# Mutating a minibinder against a Brassica KIB1-4 beta-propeller protein

The target was a KIB1-4 beta-propeller domain-containing protein from Brassica, possibly one domain of a longer chain. Its site was a patch of strands and loops rich in aromatic and aliphatic side chains, met by the three strands of a 63-residue minibinder.

Target sequence: MSSLMFSKEDNRFYIPSRGGNYLCYLVEKQEKLEVMDLKFDEFPASVYEEVAKLSSLSRTDHLVESPTGQLFLVKWYGEDSEVWMDSEKDDENEGSTLKHVTKKFMVYRAGVQSGYYEKTMIHTEDIGDLCIFLGHSQAFCVPVSSSPGLKPNCIYFVGRNFGVYDLTTKTCTAFSTQYDGPVRRSKFPYWPL

Starting binder: SDDDGNVEFLLFKKKKGESNPEMDAVIEEAEKKGLRYFVMPFETDDDDYEYLVVIIVKNPKKQ

A model of the two together, with the target as the first chain:
Amino acid sequence: MSSLMFSKEDNRFYIPSRGGNYLCYLVEKQEKLEVMDLKFDEFPASVYEEVAKLSSLSRTDHLVESPTGQLFLVKWYGEDSEVWMDSEKDDENEGSTLKHVTKKFMVYRAGVQSGYYEKTMIHTEDIGDLCIFLGHSQAFCVPVSSSPGLKPNCIYFVGRNFGVYDLTTKTCTAFSTQYDGPVRRSKFPYWPL
Amino acid sequence: SDDDGNVEFLLFKKKKGESNPEMDAVIEEAEKKGLRYFVMPFETDDDDYEYLVVIIVKNPKKQ
Repeated sequence: MSSLMFSKEDNRFYIPSRGGNYLCYLVEKQEKLEVMDLKFDEFPASVYEEVAKLSSLSRTDHLVESPTGQLFLVKWYGEDSEVWMDSEKDDENEGSTLKHVTKKFMVYRAGVQSGYYEKTMIHTEDIGDLCIFLGHSQAFCVPVSSSPGLKPNCIYFVGRNFGVYDLTTKTCTAFSTQYDGPVRRSKFPYWPL
Repeated sequence: SDDDGNVEFLLFKKKKGESNPEMDAVIEEAEKKGLRYFVMPFETDDDDYEYLVVIIVKNPKKQ
């Protein structure tokens, strides 16, 4: 679920906790897991309300570090849709069968840490001229200057569906597994459920 | 005047440890055009096959 990420800035491997309130990391000499507490900075009231609405959704937490060493924590929220598994419809079109749908991303940047065992995390909707590419097993950060054609301040995601989330407009453009491109050539390019 | 024209997503299925000729051809074409691309795993419960999304960044055009 959560992916291992090597931080070049901290020279450590991190794994976010399930609850999203700390990072686990290995102290190489001790062969022992340690804990980095995540202290989320105060949010505006509208952000607290938004987070509360997201609490019923499935969530995975991902770390990504920019080329300049800025650490981001990305919370990937999705909704599990009921599939028509029992075939009560007996319709093979599957035009409305959804398994897991991306709904929102919340991004937090690590601020200057003031404690030895904690990082301050600051909600942001602006990652500048960067894009985050996000899968469940990997995440990386790409400057737009290195890849003309990318749209800045976006998350390009690949999970159980794929698409682009624009942090500026807060819009999610997900591409259907029934996309008409090379889908016909791939025969079964997607999960049948 | 559309954002979809700058990035293309293509989904491929291949047996683990094997190549997919259609995917290889798409990547080769992107490389011939000098386009940046990324290959990312698509999540499935299949133990024998892997699914991959190729994300191709097209050059912006002005005509």

All structures and binding effects were computed, not measured, and may be mistaken. Each mutant was made from and compared with the template, the best design so far. Mutated positions are always the binder's.

## Phenylalanine 9 to serine, isoleucine 55 to leucine

Phe9, in the first strand, lay against target Phe162, Gly163, Val164 and Phe175, while third-strand Ile55 touched target Phe133. Given both mutations, the model expected greatly diminished binding. No reliable pose emerged. Serine probably left a hydrophobic patch uncovered, though leucine may have contributed.

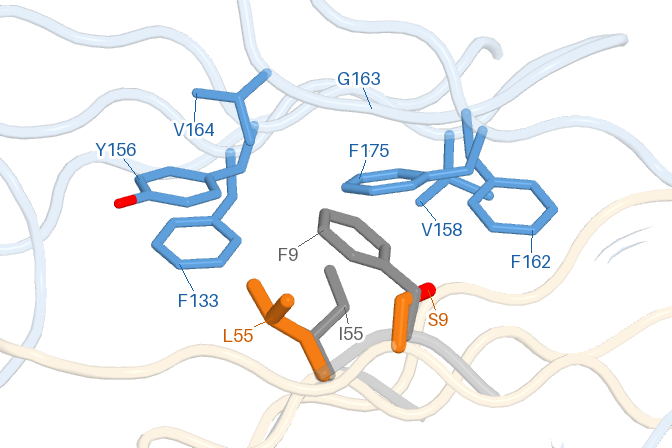
Phenylalanine 9 to serine and isoleucine 55 to leucine (old side chains gray, new orange), overlaid on the template's pose near target Phe133, Phe162 and Phe175 (blue). Dashes in these pictures mark polar contacts in a single prediction; some don't hold up in repeat predictions, and the text doesn't count them.

## Valine 7 to glycine, glutamate 43 to glutamine

First-strand Val7 touched target Tyr156. Second-strand Glu43 met target His136 and Arg160 and made a backbone hydrogen bond with Gly159. Predicted binding was sharply weakened, and the binder could not be placed confidently. Glycine may have loosened the strand, but neither mutation was isolated.

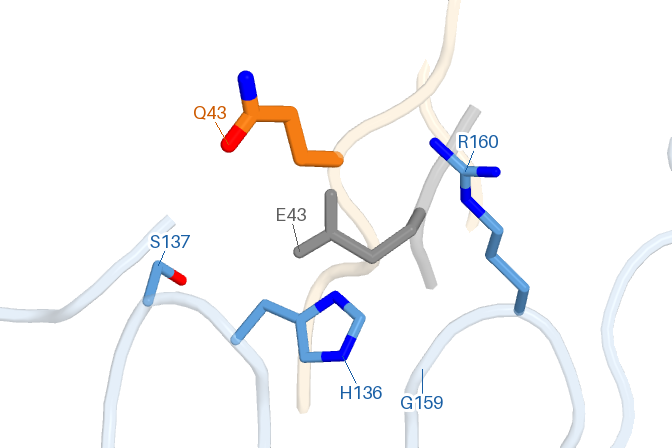
Glutamate 43 to glutamine, overlaid on the template's pose near target His136 and Arg160.

## Phenylalanine 42 to tyrosine

Second-strand Phe42 rested on target Val158 through Phe162. The tyrosine mutant kept its predicted affinity and was not adopted. The pose shifted, and Tyr42 left target Gly159 but hydrogen-bonded to the backbone of Arg160 and Thr177, apparently an even trade.

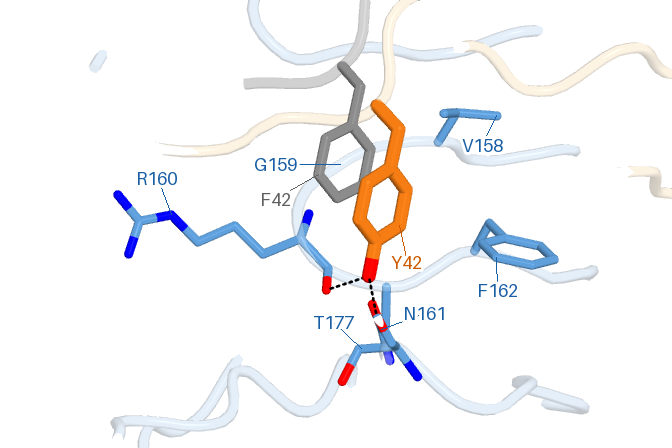
Phenylalanine 42 to tyrosine, with target Arg160, Phe162 and Thr177.

## Phenylalanine 9 to tyrosine, proline 60 to glutamate

Phe9 covered the patch around target Phe162, and loop residue Pro60 touched target Pro148 and Gly149. With these mutations, the model expected far poorer binding and gave no dependable pose. Burying a hydroxyl may have been costly, as may losing the rigid proline.

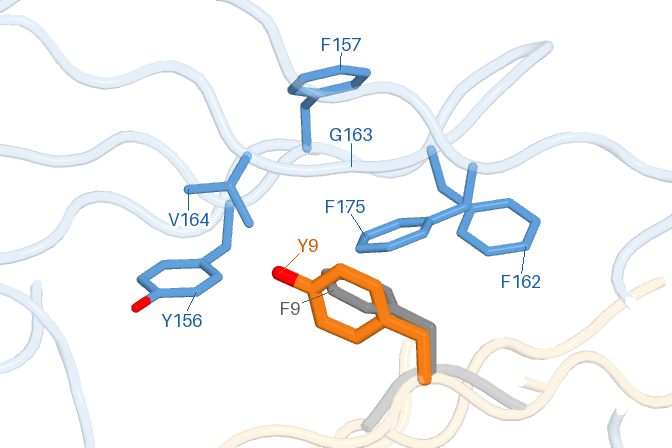
Phenylalanine 9 to tyrosine, overlaid on the template's pose near target Phe162, Val164 and Phe175.

## Asparagine 6 to tyrosine, valine 57 to isoleucine

First-strand Asn6 touched target Gly149, and third-strand Val57 touched Gly149 and Leu150. Predicted binding was enhanced, and this mutant became the template.

In a shifted pose, Tyr6 lay against target Lys187 and Ile57 also reached Ser147. Binder Val7 and Phe9 gained backbone hydrogen bonds to target Phe188 and Ser186, and binder Glu8 formed a salt bridge with Arg185. This strand pairing plausibly explained the gain.

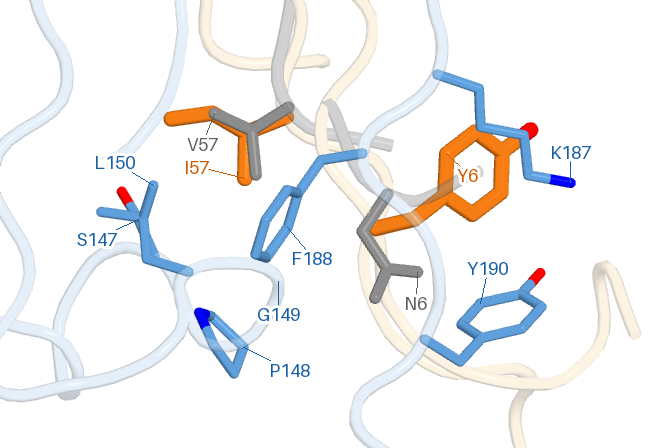
Asparagine 6 to tyrosine and valine 57 to isoleucine, with target Ser147, Leu150 and Lys187.

## Leucine 11 to isoleucine, aspartate 48 to serine

First-strand Leu11 touched target Phe162 and Tyr179 and paired with the Arg184 backbone. Loop residue Asp48 had no lasting contact. The mutant lost much of its predicted affinity, leaving no trustworthy pose. Branching near the backbone may have fitted poorly, or Asp48 may have supported the binder's fold.

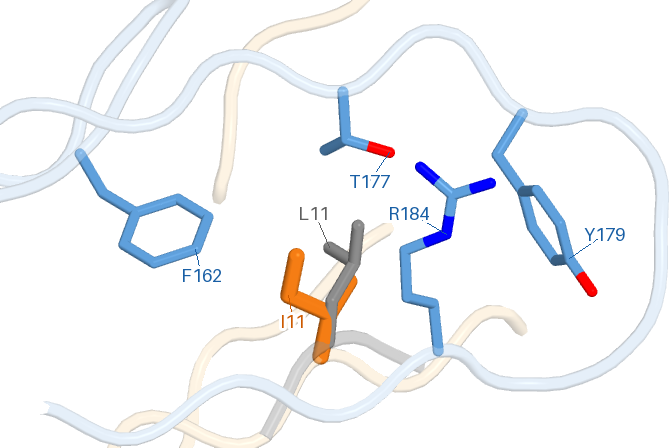
Leucine 11 to isoleucine, with target Phe162, Tyr179 and Arg184.

## Phenylalanine 42 to tryptophan, isoleucine 55 to asparagine

Phe42 now touched target Val158, Arg160 through Phe162, and Thr177, while Ile55 covered target Phe133. Given this pair, the model expected much weaker binding. The pose was uncertain. Tryptophan could have crowded the site, or polar asparagine could have been a poor partner for Phe133.

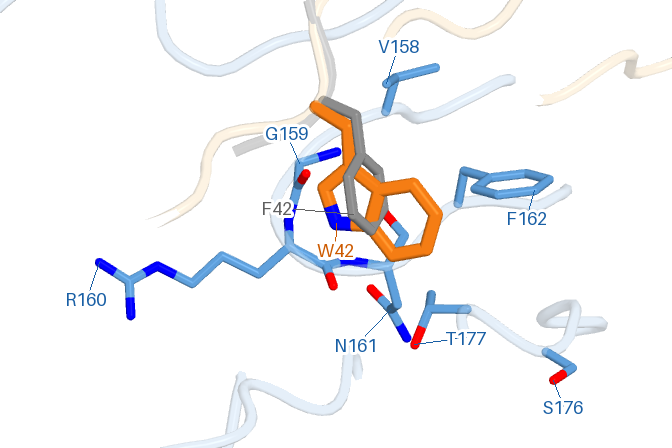
Phenylalanine 42 to tryptophan, overlaid on the template's pose near target Arg160, Phe162 and Thr177.

## Asparagine 59 to proline

Loop residue Asn59 touched target Pro148. Modelled binding was improved by proline, which was carried forward. Pro59 kept that contact, while binder Phe9 gained target Tyr156 and binder Tyr51 lost Tyr179. Loop stiffening was possible, but the contacts offered no clear explanation.

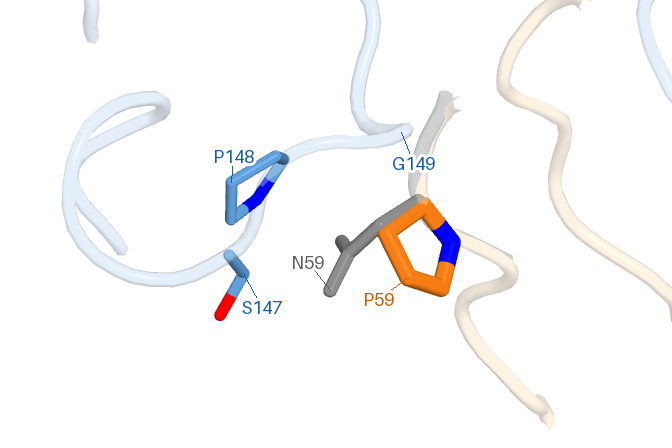
Asparagine 59 to proline, with target Ser147, Pro148 and Gly149.

## Lysine 13 to arginine, phenylalanine 42 to methionine

First-strand Lys13 lay against target Tyr179, and Phe42 spanned target Val158, Arg160 through Phe162, and Thr177. The mutant gained predicted affinity and became the template. Arg13 stayed on Tyr179, while Met42 retained only Asn161, Phe162 and Thr177. Arginine's flat guanidinium may have suited the tyrosine ring, or flexible methionine may have settled more easily.

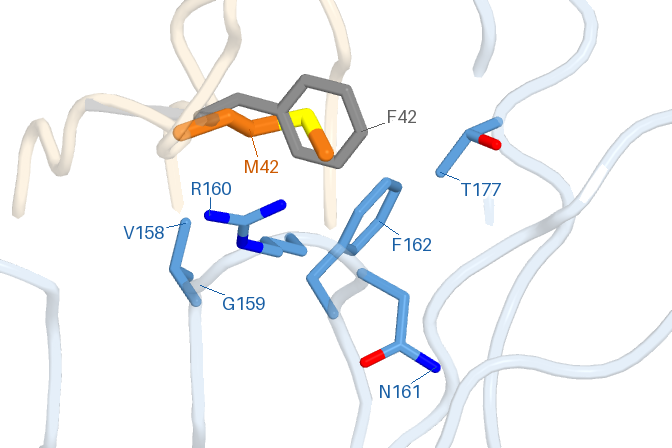
Phenylalanine 42 to methionine, with target Asn161, Phe162 and Thr177.

## Glutamate 22 to leucine, proline 60 to methionine

Helix residue Glu22 touched target Pro182, and Pro60 touched target Pro148. The model expected essentially unaltered binding, so the template stayed. Leu22 added target Val183 while Met60 made no persistent contact, changes that perhaps cancelled.

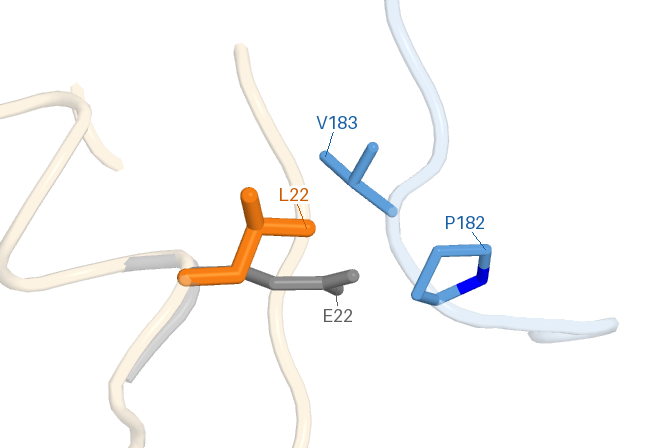
Glutamate 22 to leucine, with target Pro182 and Val183.

## Glutamate 43 to histidine

Glu43 touched target His136, formed a salt bridge with Arg160 and bonded to the Gly159 backbone. Predicted binding was largely unaffected, and histidine was not retained. It kept the backbone bond and hydrogen-bonded to His136, suggesting that the salt bridge was replaceable.

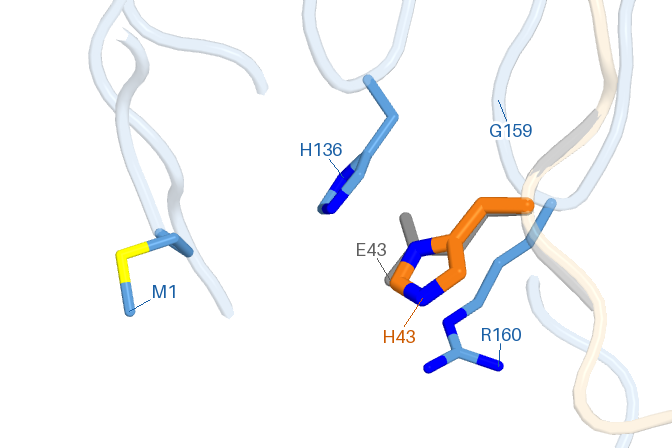
Glutamate 43 to histidine, with target His136, Gly159 and Arg160.

## Methionine 42 to lysine, proline 59 to asparagine

Met42 touched target Asn161, Phe162 and Thr177, and Pro59 met target Pro148. The mutant roughly kept its computed affinity, and the template stood. Lys42 left Phe162 but hydrogen-bonded to the target's Arg160 backbone, and Asn59 bonded to that of Gly149. These bonds may have offset the loss of methionine and proline.

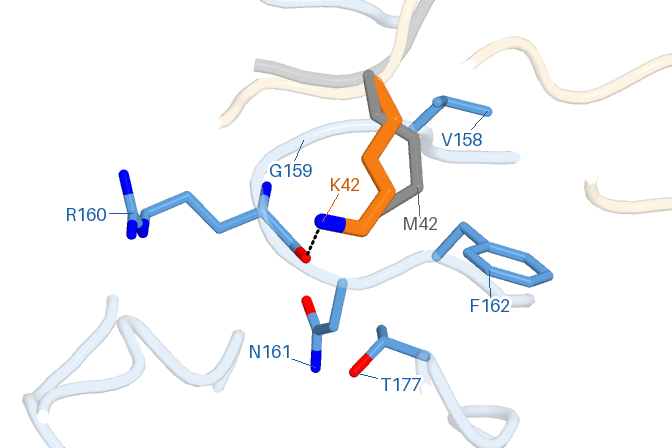
Methionine 42 to lysine, with target Arg160, Phe162 and Thr177.

## Phenylalanine 9 to leucine, arginine 36 to valine

Phe9 contacted target Tyr156, Phe162, Val164 and Phe175 and paired with the Ser186 backbone. Loop residue Arg36 hydrogen-bonded to target Ser146 and Ser147. Given both mutations, the model expected severely diminished binding. Leu9 held only Phe162, and Val36 merely grazed Ser147. Leucine seemed too small for the patch, and valine's side chain could not hydrogen-bond.

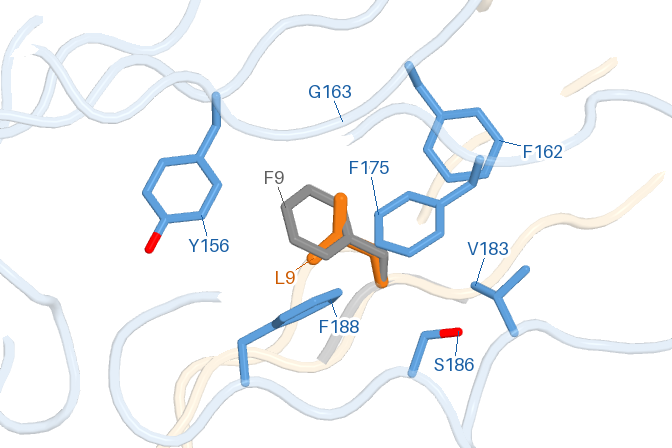
Phenylalanine 9 to leucine, with target Tyr156, Phe162 and Phe175.

## Valine 7 to isoleucine, leucine 11 to arginine

Val7 touched target Leu150 and Tyr156, and Leu11 touched target Phe162, Thr177 and Tyr179. Predicted binding was little changed, and neither mutation was kept. Ile7 moved onto target Phe188, while Arg11 stayed on Phe162 and hydrogen-bonded to the Tyr179 and Gly181 backbone. Both preserved their strand pairing, which probably helped the interface tolerate them.

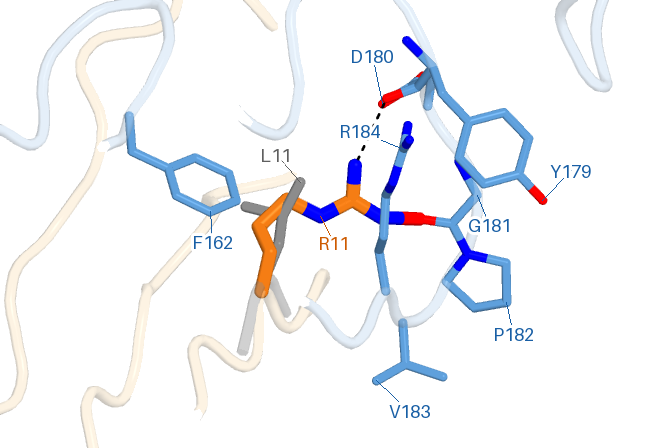
Leucine 11 to arginine, with target Phe162, Tyr179, Gly181 and Arg184.

## Glutamate 43 to leucine

Glu43 still met target His136, Gly159 and Arg160. The leucine mutant held its predicted affinity without displacing the template. Leu43 touched all three and kept the backbone bond, again suggesting that charge was dispensable here.

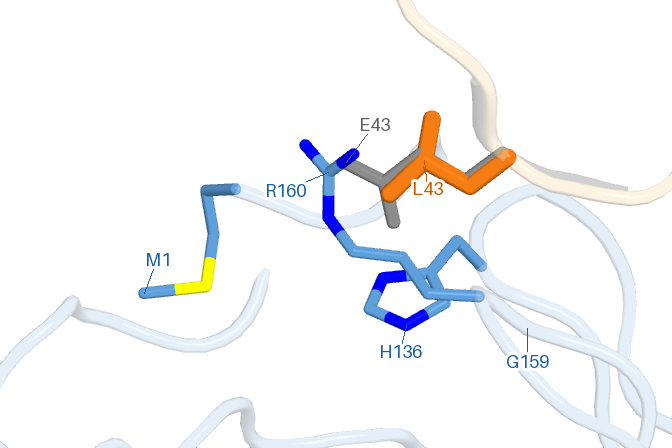
Glutamate 43 to leucine, with target His136, Gly159 and Arg160.

## Isoleucine 57 to valine, lysine 62 to serine

Ile57 touched target Ser147, Gly149 and Leu150, while loop residue Lys62 had no stable partner. The model expected similar binding, and the template remained. Val57 made the same contacts and Ser62 made none, hinting that the earlier gain owed more to Tyr6 than to Ile57.

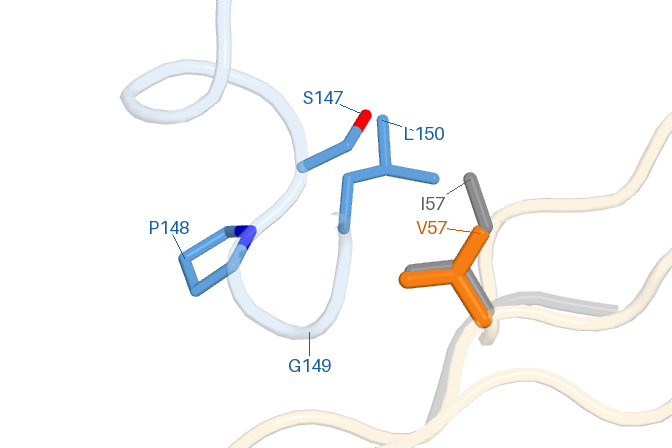
Isoleucine 57 to valine, with target Ser147, Gly149 and Leu150.

## Leucine 10 to phenylalanine, valine 39 to threonine

First-strand Leu10 lay on target Val183 and Arg185, and second-strand Val39 just brushed target Gln138. Computed binding was scarcely affected, so neither mutation was adopted. Both replacements kept the same partners, and the larger ring apparently added little.

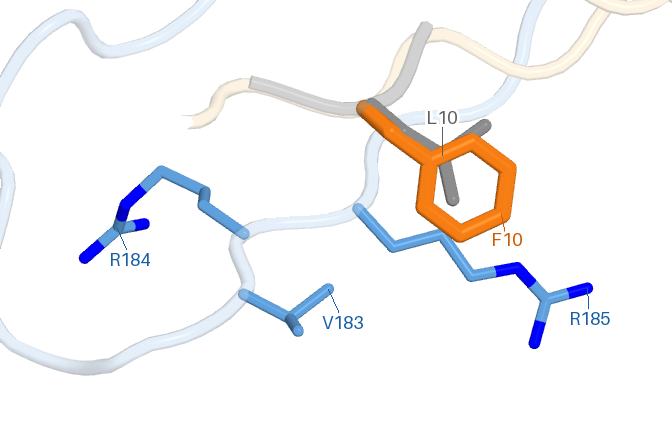
Leucine 10 to phenylalanine, with target Val183 and Arg185.

## The final design

The best design carried asparagine 6 to tyrosine, lysine 13 to arginine, phenylalanine 42 to methionine, valine 57 to isoleucine and asparagine 59 to proline. It was predicted to bind far better than the starting binder, with a confidently modelled interface.

Final binder: SDDDGYVEFLLFRKKKGESNPEMDAVIEEAEKKGLRYFVMPMETDDDDYEYLVVIIIKPPKKQ

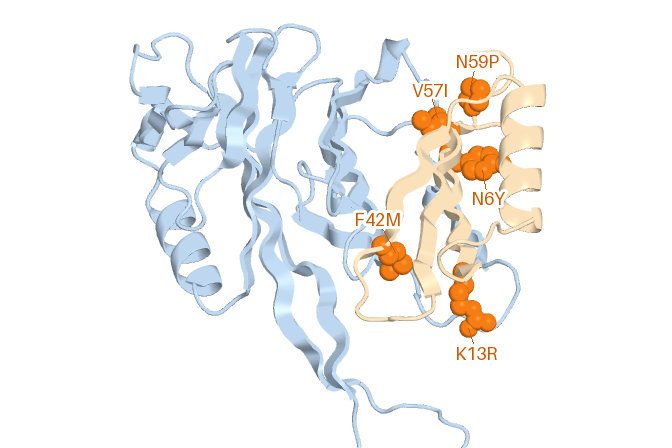
The final complex, with the target pale blue, the binder pale orange and side chains differing from the start as orange spheres.

## What this target wants

The predictions favored a first strand paired through binder positions 7, 9 and 11 with target Phe188, Ser186 and Arg184, flanked by Tyr6 on target Lys187 and Arg13 on Tyr179. They favored phenylalanine at position 9, against target Tyr156, Phe162, Val164 and Phe175. Hydrophobic binder Phe38, Met40 and Ile55 covered target Phe133, while Arg36 bonded to target Ser146 and Ser147, and Pro59 rested on Pro148.

Binder position 42 accepted methionine, phenylalanine, tyrosine or lysine, and position 43 accepted glutamate, histidine or leucine, each retaining its backbone bond. Either valine or isoleucine served at 57.

The predictions argued against replacing Phe9 or Ile55, and against glycine at 7, isoleucine at 11, valine at 36 or tryptophan at 42. Each of these came paired with another mutation, so individual blame remained uncertain.